The target is [ribosomal protein bS18]-alanine N-acetyltransferase from Dasania.

Target sequence: MSTAPLTIRPMQLADVDAVAALNLAATAYPWSPGQFIDSLQSHDCHLLVAGEQLLGFMVLQHSCGESCLLNIAIHPDFHQRGYAHFLLSQGLQRCIGANSSQCYLEVRASNTAAIALYFKTGFEEVGLRKNYYPAVQGREHAKIMIKKLPGSAGDKT

Starting nanobody binder, numbered sequentially along the chain: QVQLQESGGGLVQAGGSLRLSCAASRSLPSNINMNWYRQPPGMQRELVATIFAGGITFYADSVKGRFTISRDRARNTVYLQMNSLKPEDTGVYYCNAEDDDDDDPNDDDYWGQGTQVTVSS

Folding the sequences together gives this model.
């Protein structure tokens, strides 16, 4: 039943169709399966699962002391249970493990739920890209948000 | 206003067991997720286990199969049963309560003061 523990595990090629379907259910602007396949080759991709049930995913990029959250979603049936915040917090630990000094992201200015999640998780807004995203009528701004990460385990001494 | 108090820490030999308790000063809302964190000496705090409001649990890979989180709502208490303890489990263990509202940036999370666990070889 739903009493199986949550686990976070690496995304595999066999997961791509289910992940793409989840992304389509969660947003009007989903990635294609091809974009997930490309990310498997070059990015840090993980799933949130309970037993065999897929609950969510995240895709992180780590490069040269910085990380970027490229995509994150929780299946709509499981919203408002703390799972998005939990998954993102685990993703930030992965960024720290990759020796990143910060994690950044880009988000549609109209996506108030995601922006609230990012604020709750300790991101702060640092910029705006005008008319960055396509929208139903014209284009939409992107907000740039950053979370500074604590240094390596030795930095606090 | 809610206060969390951990207890049950102490010194134990490797292979031993401890049970930590986290008591809340008053009844918590039903939508509260409860976490155990630990801070090893000289390292940053890390998540150990979570019990979500609906009862589903999460465990860090380093403790799976050895640690069990549980909640007794009638006693306003969350437990961490720690079996097969290793020296690597040494640290200060903190209890944390947070709501399940992902899109509310005004956090209502609460932290205990921590309890020391020392596992000797």

All structures and binding outcomes here come from computational prediction, and none has been measured.

## Design 1: position 54

Problem: The starting binder is the first parent sequence. Its Gly54, in CDR2, makes no consistent contact with the target. Would Gly54→Asp hurt binding?

Solution: No, it is predicted to help. Asp54 forms a salt bridge with target Arg81 and a hydrogen bond to target Tyr83, while binder Ile56 leaves Pro5 and Tyr83. Placing a carboxylate beside a positive charge and a hydroxyl likely explains the gain. This design becomes the parent sequence.

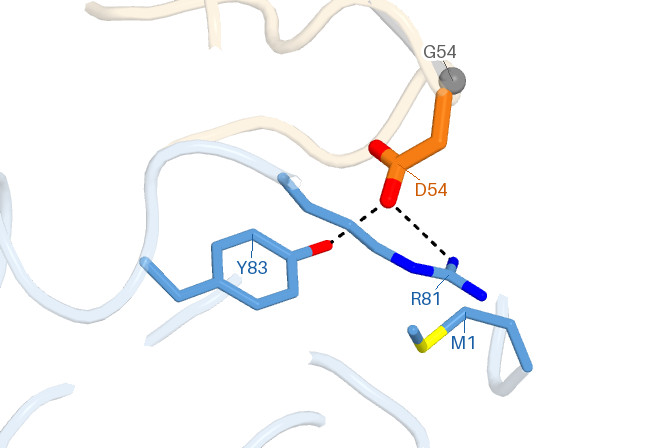
Gly54→Asp beside target Met1, Arg81 and Tyr83, with the old side chain gray, the new one orange and target residues blue. Only one of the repeated predictions is pictured each time, with dashes for its possible hydrogen bonds; the text counts only contacts that most of the models share.

## Design 2: position 58

Problem: Binder Phe58, in CDR2, rests against target Leu6 and Phe86. Is binding preserved, improved or reduced by Phe58→Tyr?

Solution: Preserved, according to the prediction. Tyr58 keeps those contacts and hydrogen-bonds to target Gln90. The shared ring probably does the work, with the hydroxyl adding little. The parent sequence keeps Phe58.

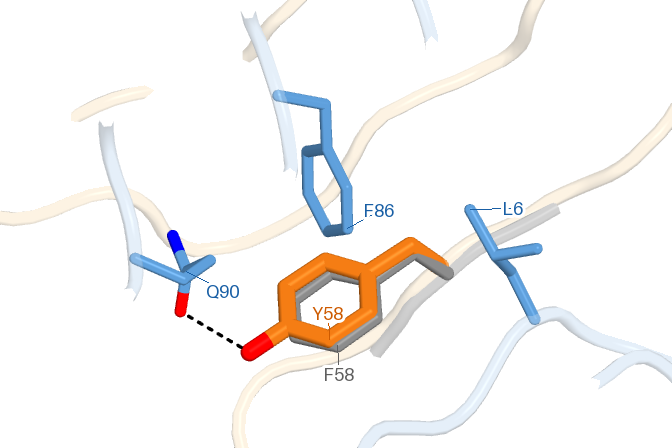
Phe58→Tyr with target Leu6, Phe86 and Gln90.

## Design 3: position 52

Problem: Binder Phe52, in CDR2, lies against target Leu6, in a loop, and Tyr83 and Phe86, in a helix. Claim: the Phe52→Val design and the parent sequence bind about equally. True or false?

Solution: False; predicted binding is far worse, and no reliable placement on the target emerges. Valine is hydrophobic but probably too short to span this patch. Phe52 stays.

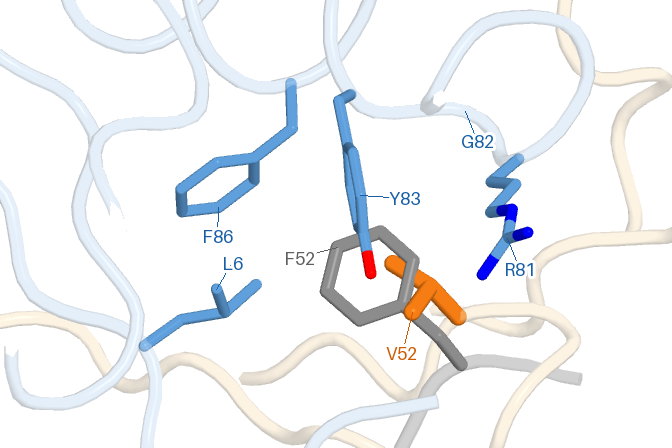
Phe52→Val with target Leu6, Arg81, Gly82, Tyr83 and Phe86.

## Design 4: position 58

Problem: Would Phe58→Ile, replacing the binder ring that meets target Leu6 and Phe86, hurt binding?

Solution: Yes, it is predicted to hurt. Ile58 still touches both and reaches target Ile8, and binder Leu47 and Thr50 gain contacts. However, binder Phe52 leaves Phe86, Asp54 loses its bond to Tyr83, and Asp99 loses its salt bridge with target Lys120. A branched chain seems to seat the binder less well than a flat ring. The substitution is dropped.

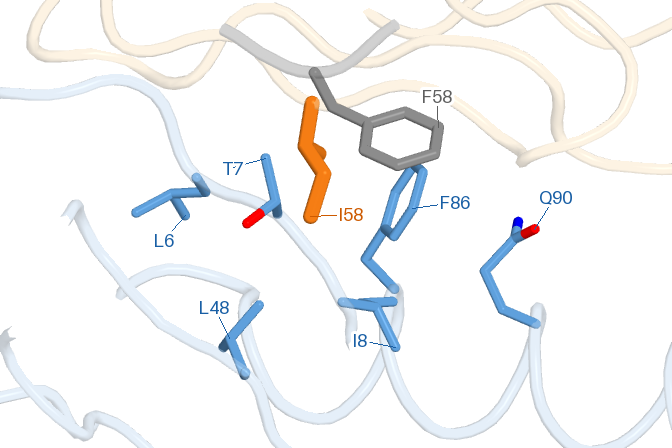
Phe58→Ile with target Leu6, Thr7, Ile8, Leu48, Phe86 and Gln90.

## Design 5: position 58

Problem: Phe58→Ser puts a small polar residue where the binder contacts target Leu6 and Phe86. Is binding preserved, improved or reduced?

Solution: Greatly reduced, in the prediction. Ser58 touches Phe86 but loses Leu6, although binder Ile56 regains target Pro5. The trend from phenylalanine and tyrosine through isoleucine to serine suggests a need for hydrophobic bulk, preferably aromatic. Phe58 remains.

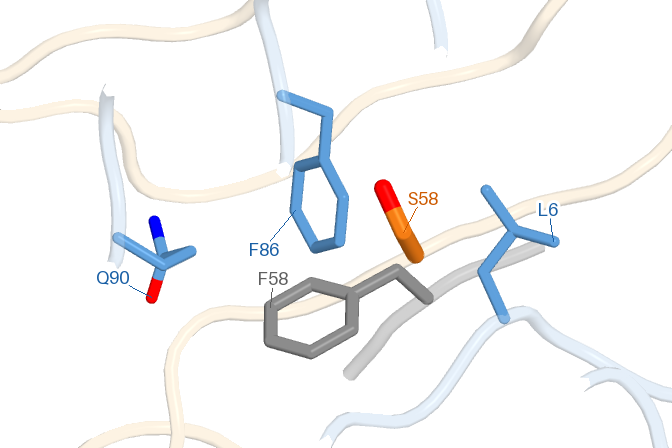
Phe58→Ser with target Leu6, Phe86 and Gln90.

## Design 6: position 56

Problem: Binder Ile56, in CDR2, leans on target Leu6. Claim: the Ile56→Thr design and the parent sequence bind about equally. True or false?

Solution: True, they are predicted to bind about equally. Thr56, also branched, keeps the Leu6 contact and hydrogen-bonds to target Tyr83. That bond may offset the smaller hydrophobic surface. The parent sequence is unchanged.

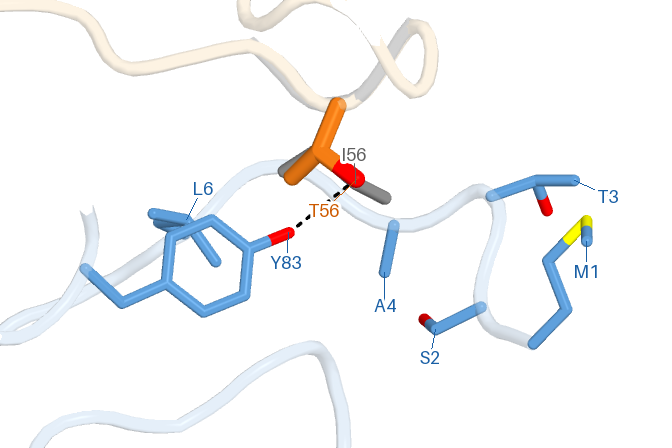
Ile56→Thr with target Met1, Ser2, Thr3, Ala4, Leu6 and Tyr83.

## Design 7: positions 50 and 54

Problem: In the binder's CDR2, Thr50 grazes target Phe86, and Asp54 bonds to target Arg81 and Tyr83. Would Thr50→Ser + Asp54→Ala hurt binding?

Solution: Yes, weaker binding is predicted. Ser50 still grazes Phe86, while Ala54 only brushes target Met1 and Arg81, and binder Ile56 returns to Tyr83. Losing the carboxylate is the likelier cause, given Design 1, though the substitutions are not tested separately. Neither is kept.

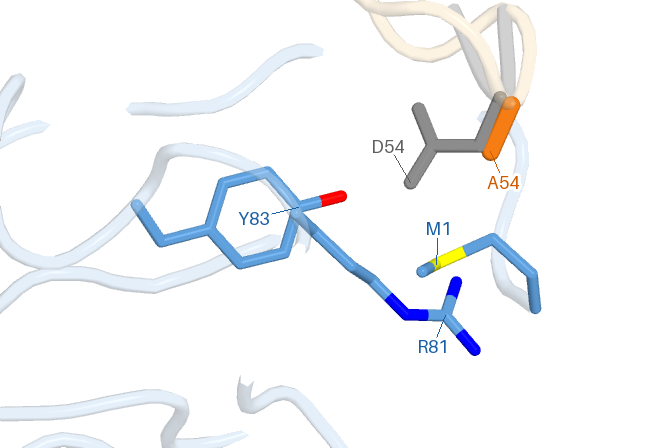
Asp54→Ala with target Met1, Arg81 and Tyr83.

## Design 8: position 52

Problem: Phe52→Gly removes the binder side chain that covers target Leu6, Tyr83 and Phe86. Is binding preserved, improved or reduced?

Solution: Predicted binding is sharply reduced, and the binder's position becomes uncertain. Glycine offers nothing to cover the hydrophobic patch and may also loosen CDR2. The parent sequence stands.

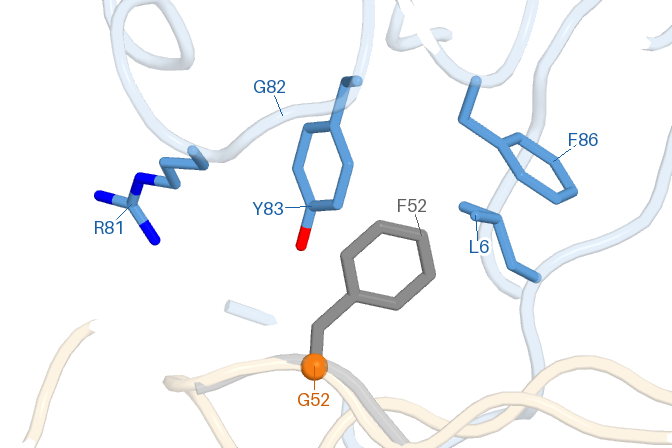
Phe52→Gly laid onto the parent sequence's pose, with target Leu6, Arg81, Gly82, Tyr83 and Phe86.

## Design 9: positions 52 and 56

Problem: Binder Phe52 contacts target Leu6, Tyr83 and Phe86, and binder Ile56 also meets Leu6. Claim: the Phe52→Gly + Ile56→His design and the parent sequence bind about equally. True or false?

Solution: False; it is expected to bind far worse, with no dependable bound arrangement. Phe52→Gly alone has this effect, so a histidine ring nearby apparently cannot compensate. Its own effect remains unknown, and both substitutions are discarded.

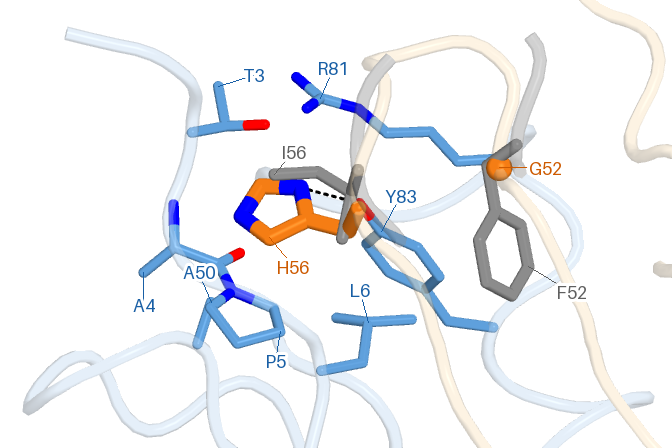
Phe52→Gly + Ile56→His with target Thr3, Ala4, Pro5, Leu6, Ala50, Arg81 and Tyr83.

## Design 10: positions 33 and 57

Problem: Binder Asn33, in CDR1, hydrogen-bonds to the backbone of target Arg81. Binder Thr57, in CDR2, pairs backbone to backbone with target Leu6. Would Asn33→Phe + Thr57→Leu hurt binding?

Solution: Yes, it is predicted to hurt badly. Leu57 keeps the backbone pairing, but Phe33 gives up the hydrogen bond and sits against target Gly82. In the binder's CDR3, Glu98 gains a bond to target His85, and Asp99 trades its Lys120 salt bridge for a backbone bond. A bulky ring may suit this loop poorly, though Leu57 could also contribute. Neither is carried forward.

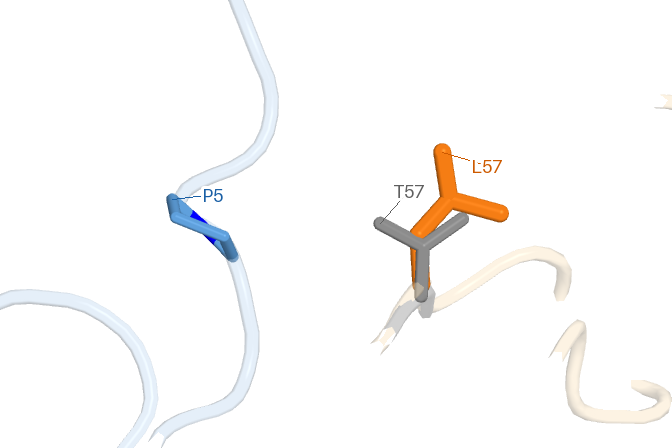
Thr57→Leu with target Pro5.

## Design 11: position 104

Problem: Binder Asp104, in CDR3, has only a glancing contact with target Lys120. Is binding preserved, improved or reduced by Asp104→Glu?

Solution: Preserved, as modelled. Glu104 merely skims target Ala116 and Lys120. With the same charge and no firm partner, the extra length probably matters little. Asp104 stays.

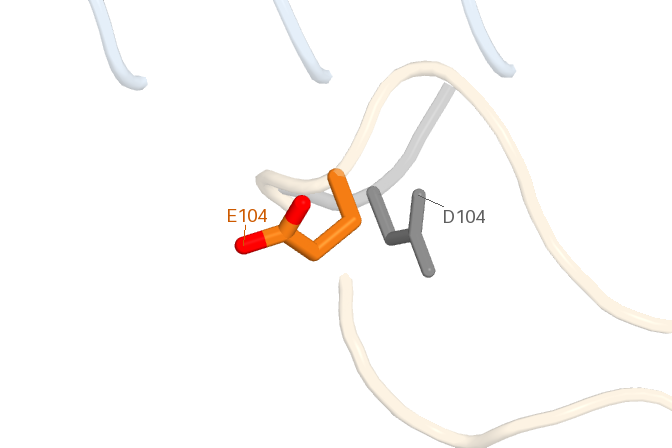
Asp104→Glu, with no target residue close enough to be drawn.

## Design 12: position 52

Problem: Phe52→Leu offers a large aliphatic side chain in place of the binder ring on target Leu6, Tyr83 and Phe86. Claim: this design and the parent sequence bind about equally. True or false?

Solution: False; computed binding is much worse, and the complex cannot be placed reliably. Hydrophobicity alone seems insufficient, and the target's aromatic residues probably favor a broad, flat partner. Phe52 is retained.

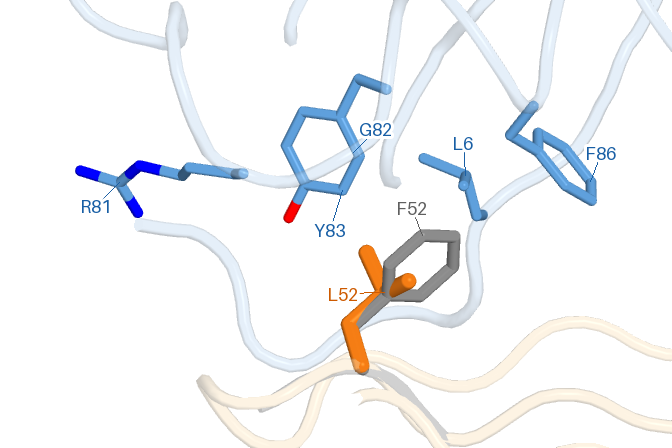
Phe52→Leu laid onto the parent sequence's pose, with target Leu6, Arg81, Gly82, Tyr83 and Phe86.

## Design 13: positions 53 and 107

Problem: Neither binder Ala53, in CDR2, nor Asp107, in CDR3, contacts the target consistently. Would Ala53→Ser + Asp107→Ser hurt binding?

Solution: No, it should actually help, according to the prediction. Ser53 still lacks a regular partner, Ser107 brushes target Lys120, and binder Asp99 adds a backbone bond to that lysine. These small changes do not clearly explain the gain. Removing a charge may ease repulsion within the very acidic CDR3, but neither substitution can be credited alone. Both enter the parent sequence.

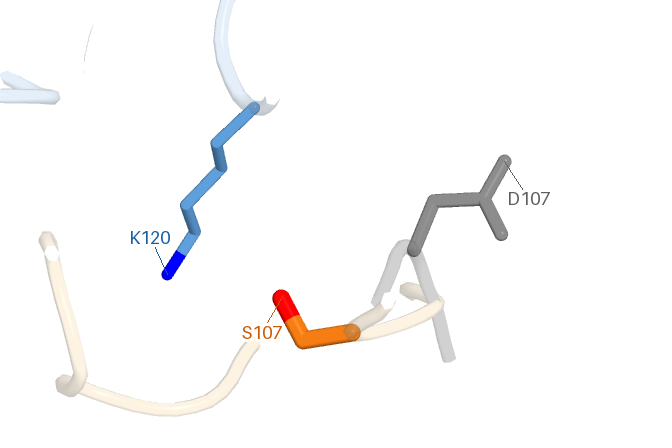
Asp107→Ser with target Lys120.

## Design 14: position 52

Problem: Phe52→Glu brings a charge to the binder position facing target Leu6, Tyr83 and Phe86. Is binding preserved, improved or reduced?

Solution: Heavily reduced, by prediction, with no trustworthy binding geometry. Like the other replacements here, glutamate lacks the ring, and burying its charge on a hydrophobic patch is probably costly too. The parent sequence keeps Phe52.

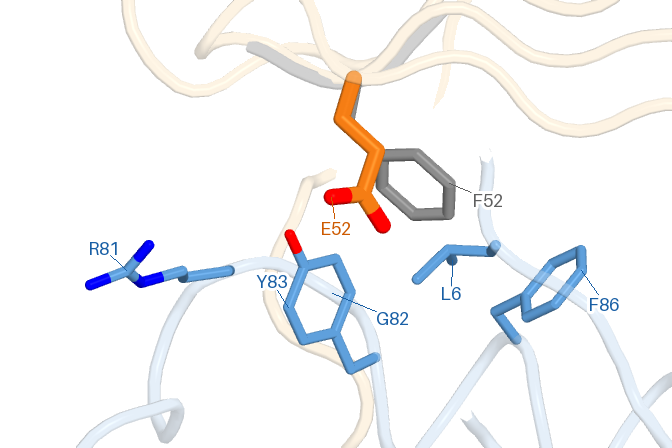
Phe52→Glu laid onto the parent sequence's pose, with target Leu6, Arg81, Gly82, Tyr83 and Phe86.

## Design 15: position 103

Problem: Binder Asp103, in CDR3, hydrogen-bonds to target Gln80 and touches target Ala113. Claim: the Asp103→Tyr design and the parent sequence bind about equally. True or false?

Solution: False; this design is predicted to bind better. Tyr103 gives up the hydrogen bond but lies against Gln80, Ala113 and target Leu117. Binder Ser107 now hydrogen-bonds to Lys120, while Asp99 loses its backbone bond there. A ring likely suits the nonpolar helix surface at Ala113 and Leu117 better than a carboxylate does. This becomes the parent sequence.

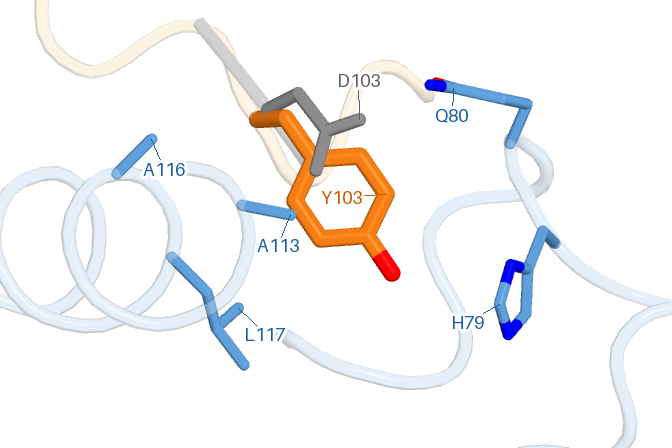
Asp103→Tyr with target His79, Gln80, Ala113, Ala116 and Leu117.

## Design 16: positions 54 and 103

Problem: Binder Asp54 bonds to target Arg81 and Tyr83, while binder Tyr103 covers target Gln80, Ala113 and Leu117. Would Asp54→Pro + Tyr103→Phe hurt binding?

Solution: Yes, the prediction is weaker binding. Pro54 has no lasting target contact, and binder Ile56 returns to Pro5 and Tyr83. Phe103 keeps Ala113 and Leu117 but exchanges Gln80 for target His79, and binder Asp102 loses a bond to target Gly82. The missing Asp54 bonds are a plausible cause, as in Design 7, but the tyrosine hydroxyl could matter too. Both substitutions are dropped.

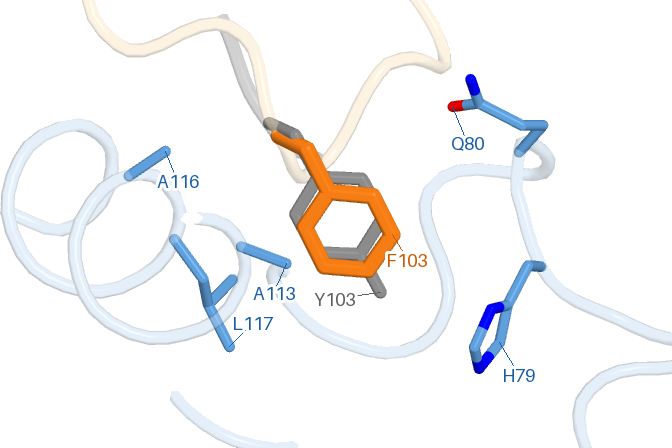
Tyr103→Phe with target His79, Gln80, Ala113, Ala116 and Leu117.

## Design 17: positions 101 and 102

Problem: In the binder's CDR3, the Asp101 backbone hydrogen-bonds to target Lys120. Binder Asp102 nestles against target Gly82 and Ala84, bonding to their backbone and that of His85. Is binding preserved, improved or reduced by Asp101→His + Asp102→Glu?

Solution: Predicted binding is greatly reduced. His101 only grazes target Gln80 and Lys120. Glu102 bonds to the backbone of Gln80, Tyr83, Ala84 and His85, while binder Asp100 loses its backbone bond to target Arg81. The longer glutamate may displace CDR3 from the start of the helix, and histidine removes a negative charge near Lys120. Either could be responsible, and neither is kept.

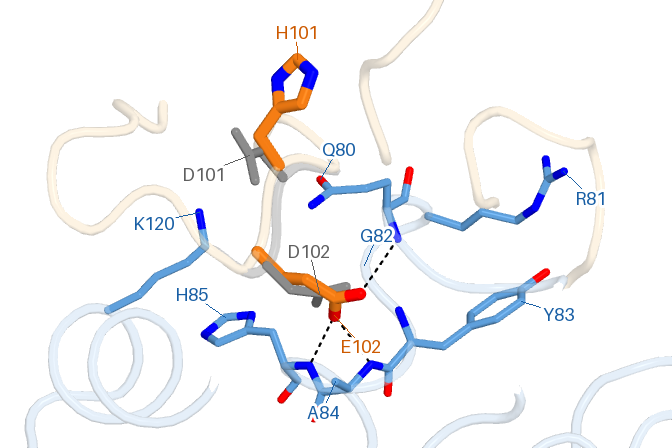
Asp101→His + Asp102→Glu with target Gln80, Arg81, Gly82, Tyr83, Ala84, His85 and Lys120.

## What the predictions favor

Design 15 is the best overall, carrying Ala53→Ser + Gly54→Asp + Asp103→Tyr + Asp107→Ser. It is predicted to bind far better than the starting binder, with a confidently modelled interface.

Final sequence: QVQLQESGGGLVQAGGSLRLSCAASRSLPSNINMNWYRQPPGMQRELVATIFSDGITFYADSVKGRFTISRDRARNTVYLQMNSLKPEDTGVYYCNAEDDDDYDPNSDDYWGQGTQVTVSS

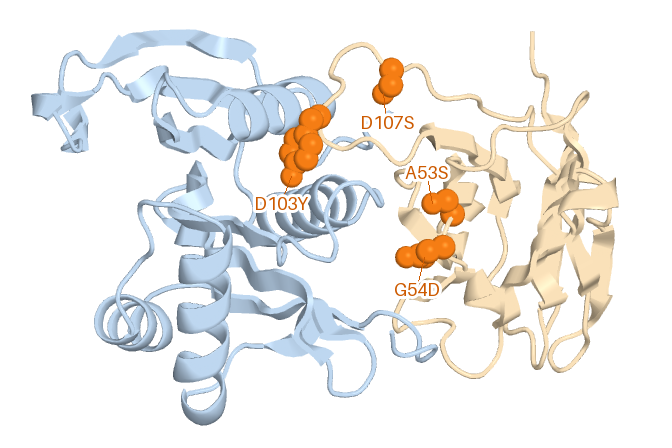
The whole final complex, with the target pale blue, the binder pale orange and side chains that differ from the start shown as orange spheres.

The predictions favor aromatic rings on the target patch formed by Leu6, Tyr83 and Phe86. Binder position 52 accepts only phenylalanine among the residues tried, while position 58 takes phenylalanine or tyrosine. At the patch's edge, aspartate at 54 pairs with target Arg81 and Tyr83, and position 56 tolerates isoleucine or threonine.

In CDR3, the favored arrangement has Asp100 and Asp102 holding the target backbone from Arg81 to His85, Tyr103 covering Ala113 and Leu117, and Asp99, Asp101 and Ser107 engaging Lys120. Binder position 104 accepts either acidic residue.

The predictions argue against nonaromatic residues at binder positions 52 and 58. They also suggest caution in replacing Asp54, Asn33, Asp101 or Asp102, although those losses all come from paired substitutions. An added hydrogen bond does not by itself improve predicted binding, so the side chain's fit to the target surface deserves attention first.